Designing an antibody Fv against the sulfur carrier protein ThiS

The target is ThiS from Alphaproteobacteria: MIIYLNGEERQVPAGTSLPELIGQLELDPRGVAVERNREIVMKSHWDQTILAEGDQLELVQFVGGG

The starting Fv, with heavy (HC) and light (LC) chains each numbered sequentially, is: VH: QVQLVQSGAEVKKPGSSVKVSCKASGGSIIDFVSSWVRQAPGQGLEWMGWIFPKFGITNYAQKFQGRVIITADESSNTAYMELNSLKSEDTAVYYCAKVGMERTPLGVITVTGAFDIWGQGTMVTVSS VL: DIVLTQTPLSLPVSLGDQASISCRSSQSLLLSDGNNYLHWYLQKPGQSPKLLIYKASNRASGVPDRFSGSGSGTDFTLKISRVEAEDLGVYFCSQTVSASRVTFGAGTKLELK

In silico complex, binder last:
Amino acid sequence: MIIYLNGEERQVPAGTSLPELIGQLELDPRGVAVERNREIVMKSHWDQTILAEGDQLELVQFVGGG
Amino acid sequence: QVQLVQSGAEVKKPGSSVKVSCKASGGSIIDFVSSWVRQAPGQGLEWMGWIFPKFGITNYAQKFQGRVIITADESSNTAYMELNSLKSEDTAVYYCAKVGMERTPLGVITVTGAFDIWGQGTMVTVSS
Amino acid sequence: DIVLTQTPLSLPVSLGDQASISCRSSQSLLLSDGNNYLHWYLQKPGQSPKLLIYKASNRASGVPDRFSGSGSGTDFTLKISRVEAEDLGVYFCSQTVSASRVTFGAGTKLELK
């Protein structure tokens, strides 16, 4: 399925979760902030977040893990 | 290119508060990290805190925790720094600055930590 | 917190001289991404600081190539190959290894003899 990561198309498997995407991007989850479809995704909700076709994601990595 | 324009100089009495504004143009204030730094006359630079409005995140230097409030208003495209319970040692030029960002090859945006654009500064004088 | 020690505090030069400014950190500024989070700024008299070098060695946009940064871990150097009058002012190093604890060096004043 197609998602948009910081404005660019990305192909991911259907049913990809947000933690799985963060792992595929090799990010330190402690320093990551996520907005999905113009709504903040709190870290406590990441495990419940399954990506959908056409999702608009903004991922920002802070230096030093926050 | 983003530009930052700050409010004018202020003269304050001890015990009062000041709220300095930092208006962005050439970009939206919610899309970047705004940092605040002060400089007492003839002294070095002292970091106060920052805000990333898109994510609702603020951080304050420990020295200013409890006295500083950093906010942003999307509709006016303006960030604010409020410093309470002013003392004579708070006399300084106050700067806002944008923190730099880079896109990695994997498409992630990282915050570099460097202050790449600065406002012109706001002199705040605290005297009786 | 991380202390940055700049030397010298004052650096008298003649125009055309080579200049070298040191910034030493009480802790390593090298993070696991392979980058050193040490930045250099110039503040000319009566002006706001301007970014010169970020992440130890990267020149900011519009900065002449006579400015170069080097170093890793705890020891960093800013070099100016040929000092020009517009280069006079106070140079600050800064570290951002933690997003919540930014610190600055005390500054090095580059001034004419």
């Amino acid at each position: 399925m197609i998602i948009y990561l910081n404005g660019e198309e990305r192909q991911v498997p259907a049913g990809t979760s947000l933690p799985e995407l963060i792992g595929q991007l090799e990010l330190d989850p402690r320093g990551v902030a996520v907005e999905r479809n113009r709504e903040i995704v709190m870290k406590s909700h990441w495990d419940q977040t399954i990506l959908a076709e056409g999702d608009q994601l903004e991922l920002v990595q802070f230096v030093g893990g926050g | 290119q983003v530009q930052l324009v700050q409010s004018g100089a202020e003269v304050k009495k001890p015990g009062s508060s000041v709220k300095v504004s930092c208006k962005a143009s050439g970009g939206s204030i919610i899309d970047f990290v705004s940092s605040w730094v002060r400089q007492a006359p003839g002294q070095g630079l002292e970091w106060m805190g920052w805000i990333f409005p898109k994510f609702g995140i603020t951080n304050y230097a420990q020295k200013f925790q409890g006295r500083v409030i950093i906010t942003a208003d999307e509709s006016s495209n303006t960030a604010y720094m409020e410093l309470n319970s002013l003392k004579s040692e708070d006399t300084a030029v106050y700067y806002c600055a944008k923190v730099g960002m880079e896109r990695t090859p994997l498409g992630v945006i990282t915050v570099t930590g460097a202050f790449d654009i600065w406002g012109q500064g706001t002199m705040v004088t605290v005297s009786s | 917190d991380i202390v940055l020690t700049q030397t010298p505090l004052s650096l008298p030069v003649s125009l055309g001289d080579q200049a070298s400014i040191s910034c030493r950190s009480s802790q390593s500024l090298l993070l696991s991404d392979g980058n050193n989070y040490l930045h250099w700024y110039l503040q000319k008299p009566g002006q706001s600081p301007k970014l010169l070098i970020y992440k130890a060695s990267n020149r900011a946009s519009g900065v002449p190539d006579r400015f170069s940064g080097s170093g890793s871990g705890t020891d960093f150097t800013l070099k100016i190959s040929r000092v020009e009058a517009e280069d006079l002012g106070v140079y600050f190093c800064s570290q951002t290894v933690s997003a919540s604890r930014v610190t600055f060096g005390a500054g090095t004043k580059l001034e004419l003899k």

All structures and binding outcomes here come from computation, and none has been measured.

The first design, HC L106K + HC V108P, leaves predicted binding about the same. Both positions lie in CDR-H3. HC Leu106 rests against the target's Leu25, whereas lysine only grazes Leu5, Arg10 and Leu25 (residues without a chain label belong to ThiS). Proline at HC 108 keeps Leu27 but gives up Leu25, and HC Thr110 leaves Gln61. This patch seems to tolerate some loss of contact. The starting Fv remains the reference, the best design so far and the basis for the next.

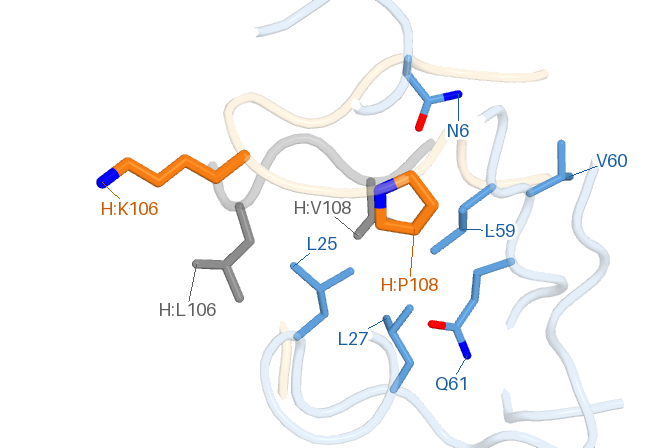
HC V108P + HC L106K near Leu25, Leu27 and Gln61, with old side chains in gray, new ones in orange and target residues in blue. Only one of the repeated predictions is pictured each time, with dashes for its possible hydrogen bonds; only those that persist from model to model count as bonds in the text.

HC K54R + HC G56R, in CDR-H2, is predicted to strengthen binding. HC Lys54 simply lies against Glu35, while arginine forms a salt bridge with it and also reaches Glu58. HC Arg56 meets Ile40 where glycine had no steady contact, and HC Phe55 trades Ile40 for Glu58. Arginine's broad, positive tip plausibly suits this acidic patch, though either replacement could be responsible. This becomes the reference.

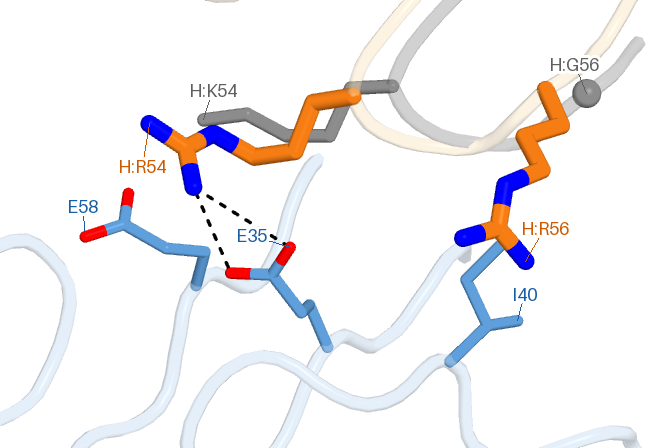
HC K54R + HC G56R with Glu35, Ile40 and Glu58.

With HC F52K + HC G107E + HC V108I, the modelled interface deteriorates sharply. No reliable pose emerges, so only the old contacts offer clues. HC Phe52 covers Val60 and Phe62, the HC Gly107 backbone hydrogen-bonds to Asn6, and HC Val108 sits against Leu25 and Leu27. Putting lysine on a hydrophobic surface could be costly, as could placing glutamate near Glu8. The reference stands.

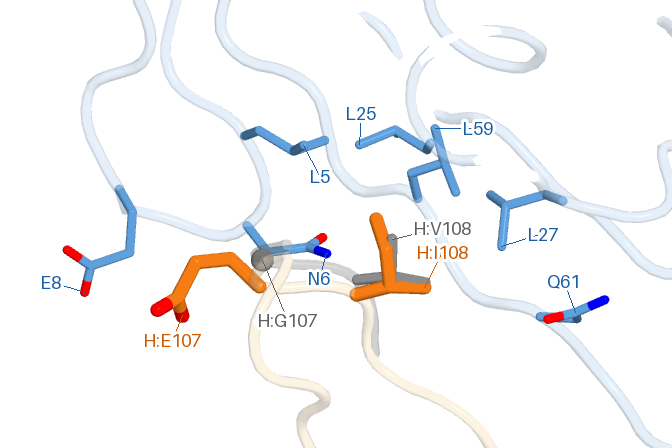
HC V108I + HC G107E amid Asn6, Glu8, Leu25 and Leu27.

HC G113M + LC S98T + LC A99S is superior by the score. Methionine gives CDR-H3 a light contact with Val63 that glycine lacked. In CDR-L3, LC 98 shifts from Gly64 to Val63, and LC 99, previously brushing only Val63, now also skims Phe62 and Gly66. The target's C-terminal tail may be better enclosed, but such faint contacts explain little. All three replacements join the reference.

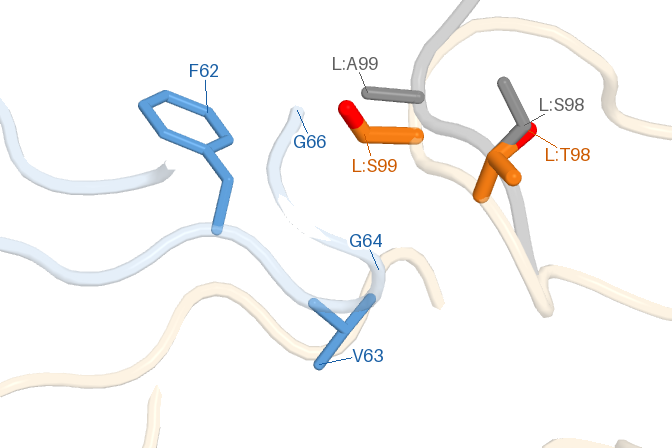
LC A99S + LC S98T beside Phe62, Val63, Gly64 and Gly66.

HC F55Y + LC T98I + LC S100R is predicted to weaken binding. Tyrosine keeps phenylalanine's contacts with Ala33, Val34 and Val60 but loses Glu35 and Glu58, perhaps because the ring shifts to accommodate its hydroxyl. LC Ile98 loses threonine's touch on Val63. LC Arg100 turns a faint contact with Gly66 into a hydrogen bond to its backbone, which is evidently not enough. None is kept.

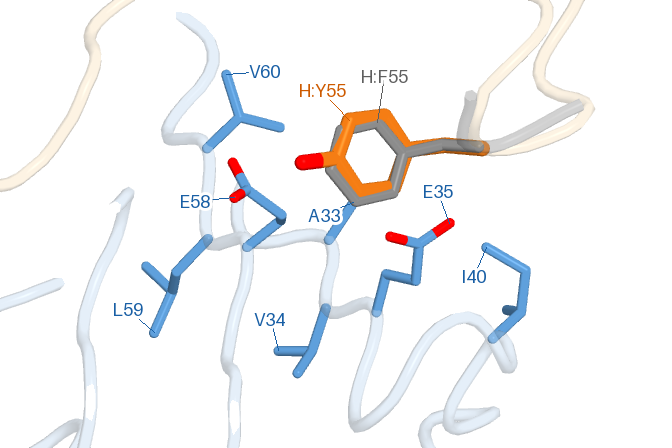
HC F55Y against Ala33, Val34, Glu35, Glu58 and Val60.

The modelled interface improves with HC I57L + HC L106N + LC Y37Q. HC 57 still contacts Phe62, and LC 37, in CDR-L1, still contacts Val63. The clearest change is at HC 106, whose backbone by now hydrogen-bonds to Arg10. Asparagine keeps that bond and the Leu25 contact, drops Glu26, and adds a hydrogen bond to the Leu25 backbone. Leucine's side chain cannot make such a bond, so this is a plausible, though not isolated, source of the gain. The trio is carried forward as the reference.

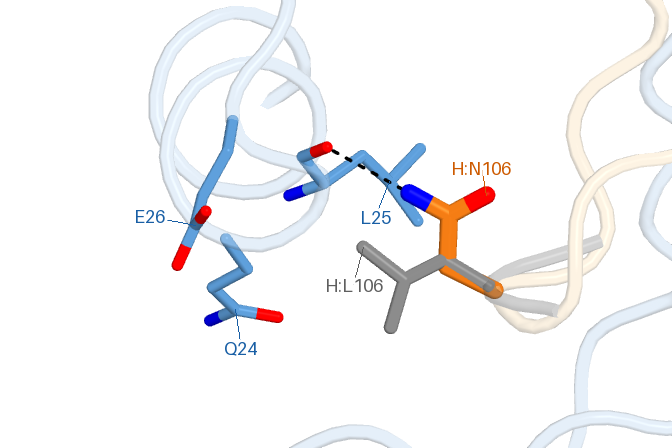
HC L106N next to Gln24, Leu25 and Glu26.

LC T96D + LC T98S + LC S100A is about level by the score. LC 96 still grazes Val63, LC 98 retains only Gly64, and LC 100 moves from Gly66 to Phe62 as LC Ser99 lets go of that ring. HC Val111 gains a backbone hydrogen bond with Val63. Contacts around the tail seem to be reshuffled without net benefit, and the reference is unchanged.

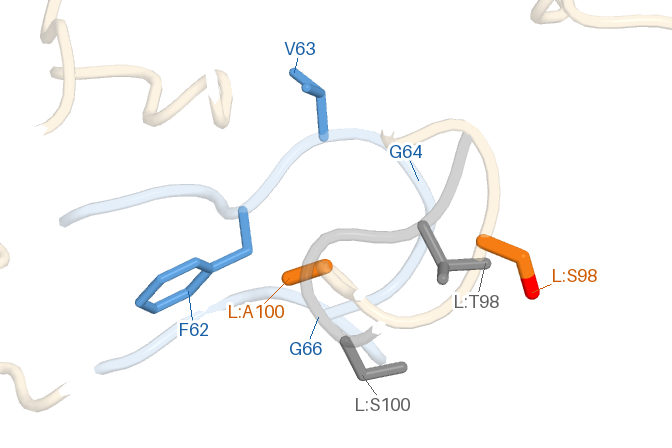
LC S100A + LC T98S along Phe62, Val63, Gly64 and Gly66.

HC F52M + HC V111A also makes little difference to predicted binding. Methionine covers Val60 and Phe62 as phenylalanine does, suggesting that HC 52 needs hydrophobic bulk more than aromaticity. Alanine preserves valine's Phe62 contact and its backbone hydrogen bond with Gln61, which needs no particular side chain. Elsewhere, HC Met101 reaches Val60, while HC Asp31 comes close to the like-charged Glu58. The pair is not adopted.

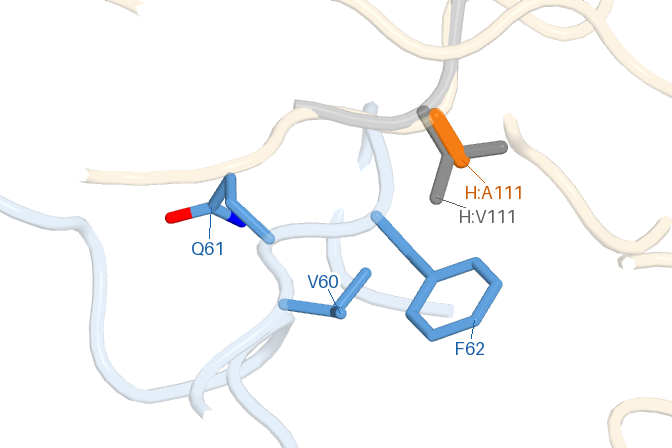
HC V111A with Val60, Gln61 and Phe62.

HC G107V + LC L31M is predicted to impair binding. HC Val107 keeps the backbone bond to Asn6 and adds contact with Glu8, but HC Arg103 no longer lies against Glu8, and HC Asn106 loses its bond to Arg10. A side chain here probably crowds its neighbours in the loop. LC Met31 keeps leucine's slight contact with Gly64 but not Val63. Both are dropped.

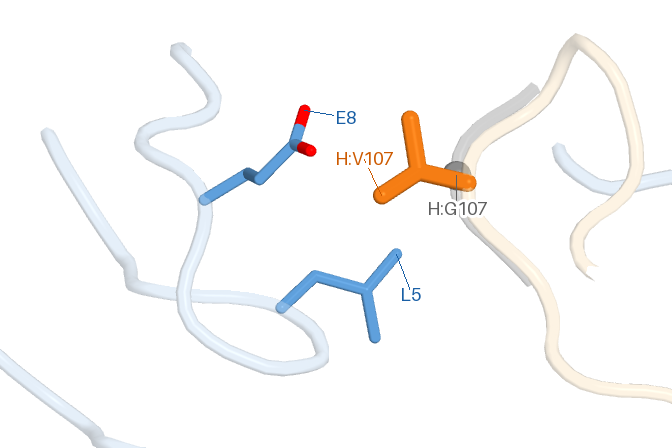
HC G107V near Leu5 and Glu8.

For HC P53L + HC R54K, the modelled interface is essentially as good as before. Neither residue at HC 53 has a steady target contact. HC Arg54 bridges to Glu35 but sits near the positive Arg38, whereas lysine bridges to Glu58 instead, and HC Phe55 loses Glu58. Either cation can apparently find an acidic partner here. The reference keeps proline and arginine.

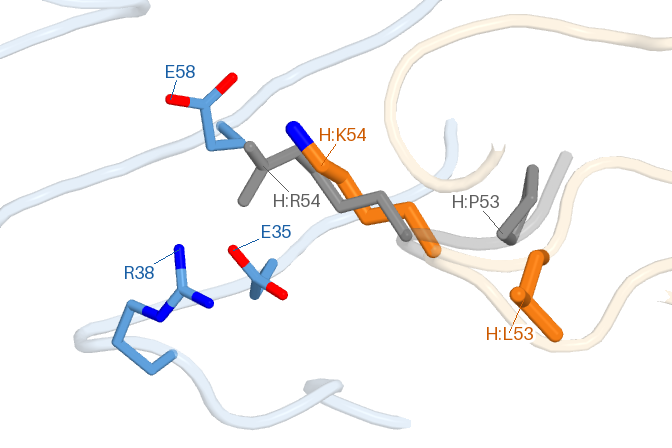
HC R54K + HC P53L facing Glu35, Arg38 and Glu58.

HC R103T + HC V108Y + LC S99W is far inferior by the score. HC Arg103 forms a salt bridge with Glu8 and a hydrogen bond to the Asn6 backbone, and the short, neutral threonine makes neither. HC Val108 nestles among Leu25, Leu27 and Leu59, while tyrosine only skims Asn6 and Leu25. LC Trp99 extends serine's Phe62 contact to Arg30, Gly31, Gly64 and Gly65, yet this wider footprint does not appear to offset the CDR-H3 losses. The design is discarded.

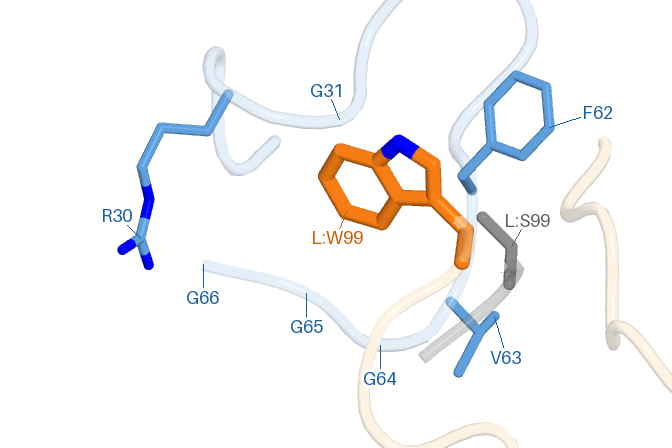
LC S99W among Arg30, Gly31, Phe62, Gly64 and Gly65.

Predicted binding holds steady with HC L57I + LC L31I. Isoleucine at HC 57 meets Phe62 just as leucine does, hinting that the earlier I57L contributed little. LC Ile31 settles on Val63, where leucine brushed both Val63 and Gly64. These similar hydrophobic side chains look interchangeable, and the reference stays.

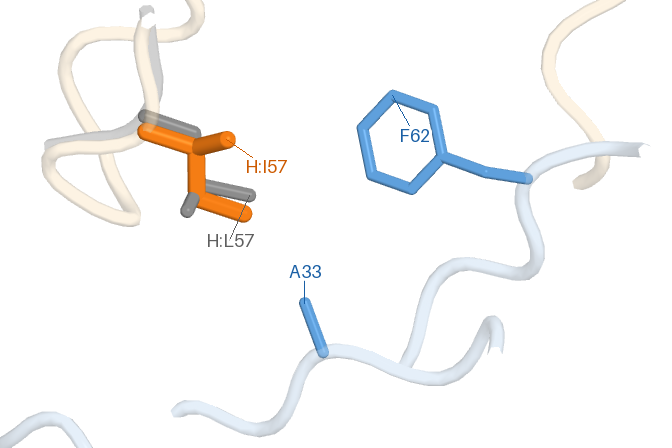
HC L57I beside Ala33 and Phe62.

The modelled interface deteriorates greatly with HC R103T + HC N106H + LC T96Y. Threonine again forfeits the links to Asn6 and Glu8. HC His106 stays against Leu25 but lacks both of asparagine's hydrogen bonds. LC Tyr96 adds only a faint Gly66 contact, and LC Ser99 leaves Phe62. A second large drop involving R103T points to that arginine as an anchor, although it is never replaced alone. Nothing is retained.

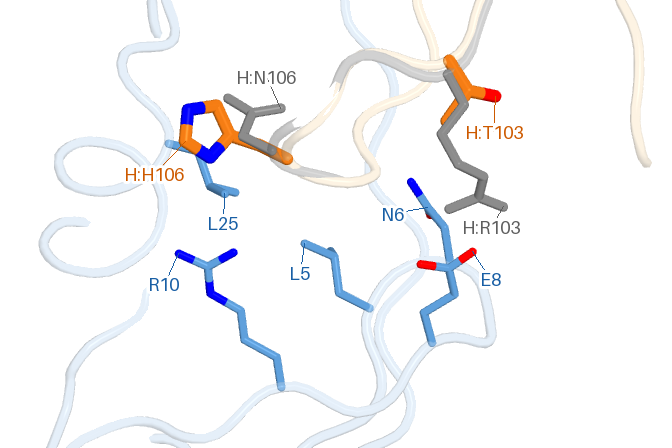
HC N106H + HC R103T with Asn6, Glu8, Arg10 and Leu25.

HC L57M + HC N106T + LC S99R is inferior by the score. HC Met57 maintains the Phe62 contact, and LC Arg99 adds Gly66 to serine's contact with Phe62. HC Thr106 keeps the backbone bond to Arg10 but loses Leu25 entirely, hydrogen bond included. That is the most visible cost, perhaps because threonine's hydroxyl cannot reach as far as asparagine's amide. The reference is kept.

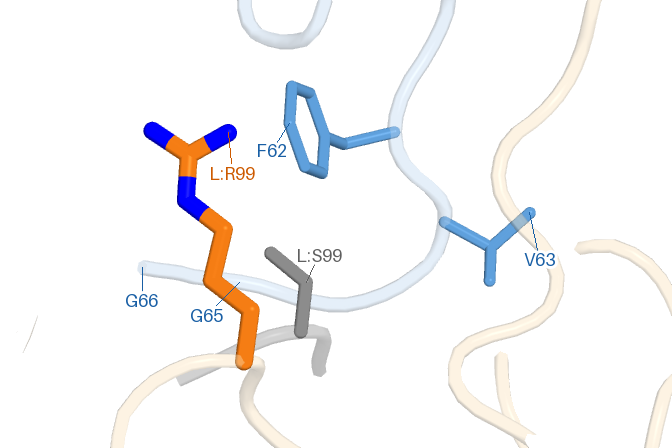
LC S99R near Phe62, Val63 and Gly66.

HC I109Q + LC S99M is predicted to weaken binding substantially. HC Ile109 rests against Asn6 and Val60 while its backbone pairs with that of Gln61. Glutamine keeps only the pairing, suggesting that the hydrophobic side chain matters too. LC Met99 adds Val63 to its Phe62 contact and HC Glu74 gains a salt bridge with Arg38, but HC Trp50 comes off Phe62. Neither replacement is taken up.

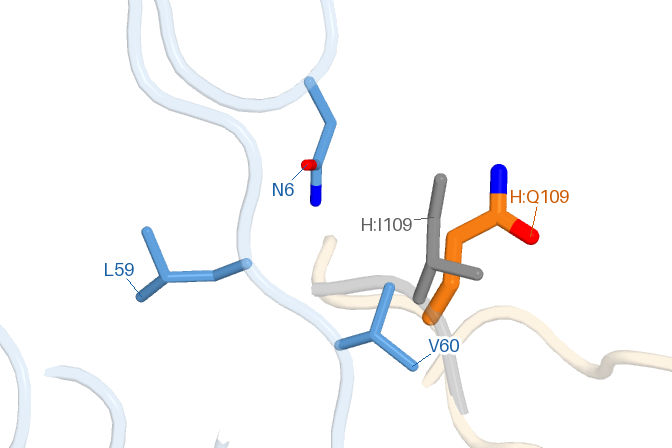
HC I109Q with Asn6, Leu59 and Val60.

HC F55D + HC N106I + HC G107L is predicted to impair binding severely. Of phenylalanine's broad footprint, aspartate keeps only Ala33, and it brings a negative charge close to Glu35. HC Arg54 switches its salt bridge from Glu35 to Glu58. HC Ile106 touches Leu25 without asparagine's hydrogen bonds. HC Leu107 keeps the Asn6 bond and presses on Leu5 and Glu8, while HC Arg103 loses close contact with Glu8, as it does with valine at HC 107. Lost packing, repulsion and crowding may all contribute, and the reference stands.

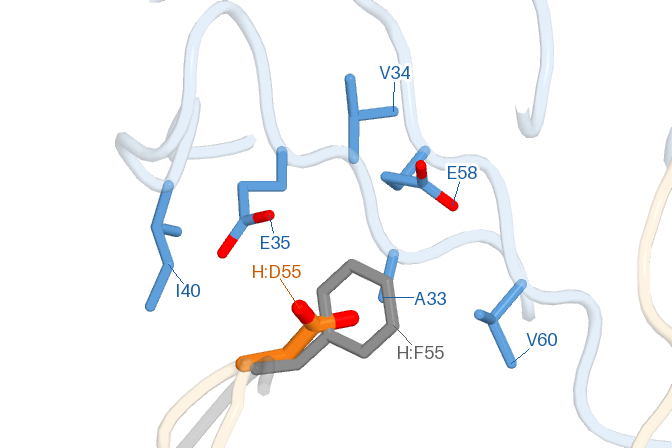
HC F55D facing Ala33, Val34, Glu35 and Val60.

The best design overall therefore carries HC K54R + HC G56R + HC I57L + HC L106N + HC G113M + LC Y37Q + LC S98T + LC A99S. It is far superior to the start by the score, although confidence in its modelled interface is only moderate.

Its sequence is: VH: QVQLVQSGAEVKKPGSSVKVSCKASGGSIIDFVSSWVRQAPGQGLEWMGWIFPRFRLTNYAQKFQGRVIITADESSNTAYMELNSLKSEDTAVYYCAKVGMERTPNGVITVTMAFDIWGQGTMVTVSS VL: DIVLTQTPLSLPVSLGDQASISCRSSQSLLLSDGNNQLHWYLQKPGQSPKLLIYKASNRASGVPDRFSGSGSGTDFTLKISRVEAEDLGVYFCSQTVTSSRVTFGAGTKLELK

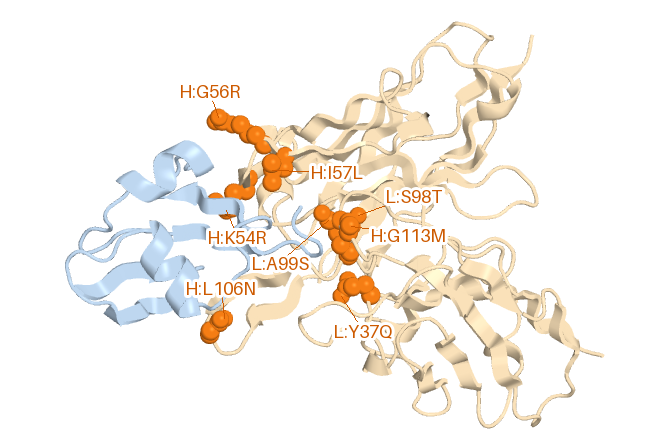
The final complex, with the target in pale blue, the binder in pale orange and the replaced side chains as orange spheres.

Since every design changes several residues, single-position preferences remain inferences. In CDR-H2, the predictions favor hydrophobic cover for Val60 and Phe62: HC Trp50, phenylalanine or methionine at HC 52, and leucine or isoleucine at HC 57. They also favor HC Phe55 across Ala33, Val34 and Val60, a cation at HC 54 for Glu35 or Glu58, and HC Arg56 against Ile40.

In CDR-H3, they favor HC Arg103 for Glu8 and Asn6, HC Asn106 for the Leu25 backbone, glycine at HC 107, a compact nonpolar residue at HC 108 and isoleucine at HC 109, with the backbones of HC 109 and HC 111 paired to Gln61. Around the tail, they favor HC Met113 and LC Gln37 by Val63 and a small residue at LC 99. They weigh against charge on the hydrophobic patches, any side chain at HC 107, bulk at LC 99, and trading the established anchors for extra contacts with the glycine-rich tail.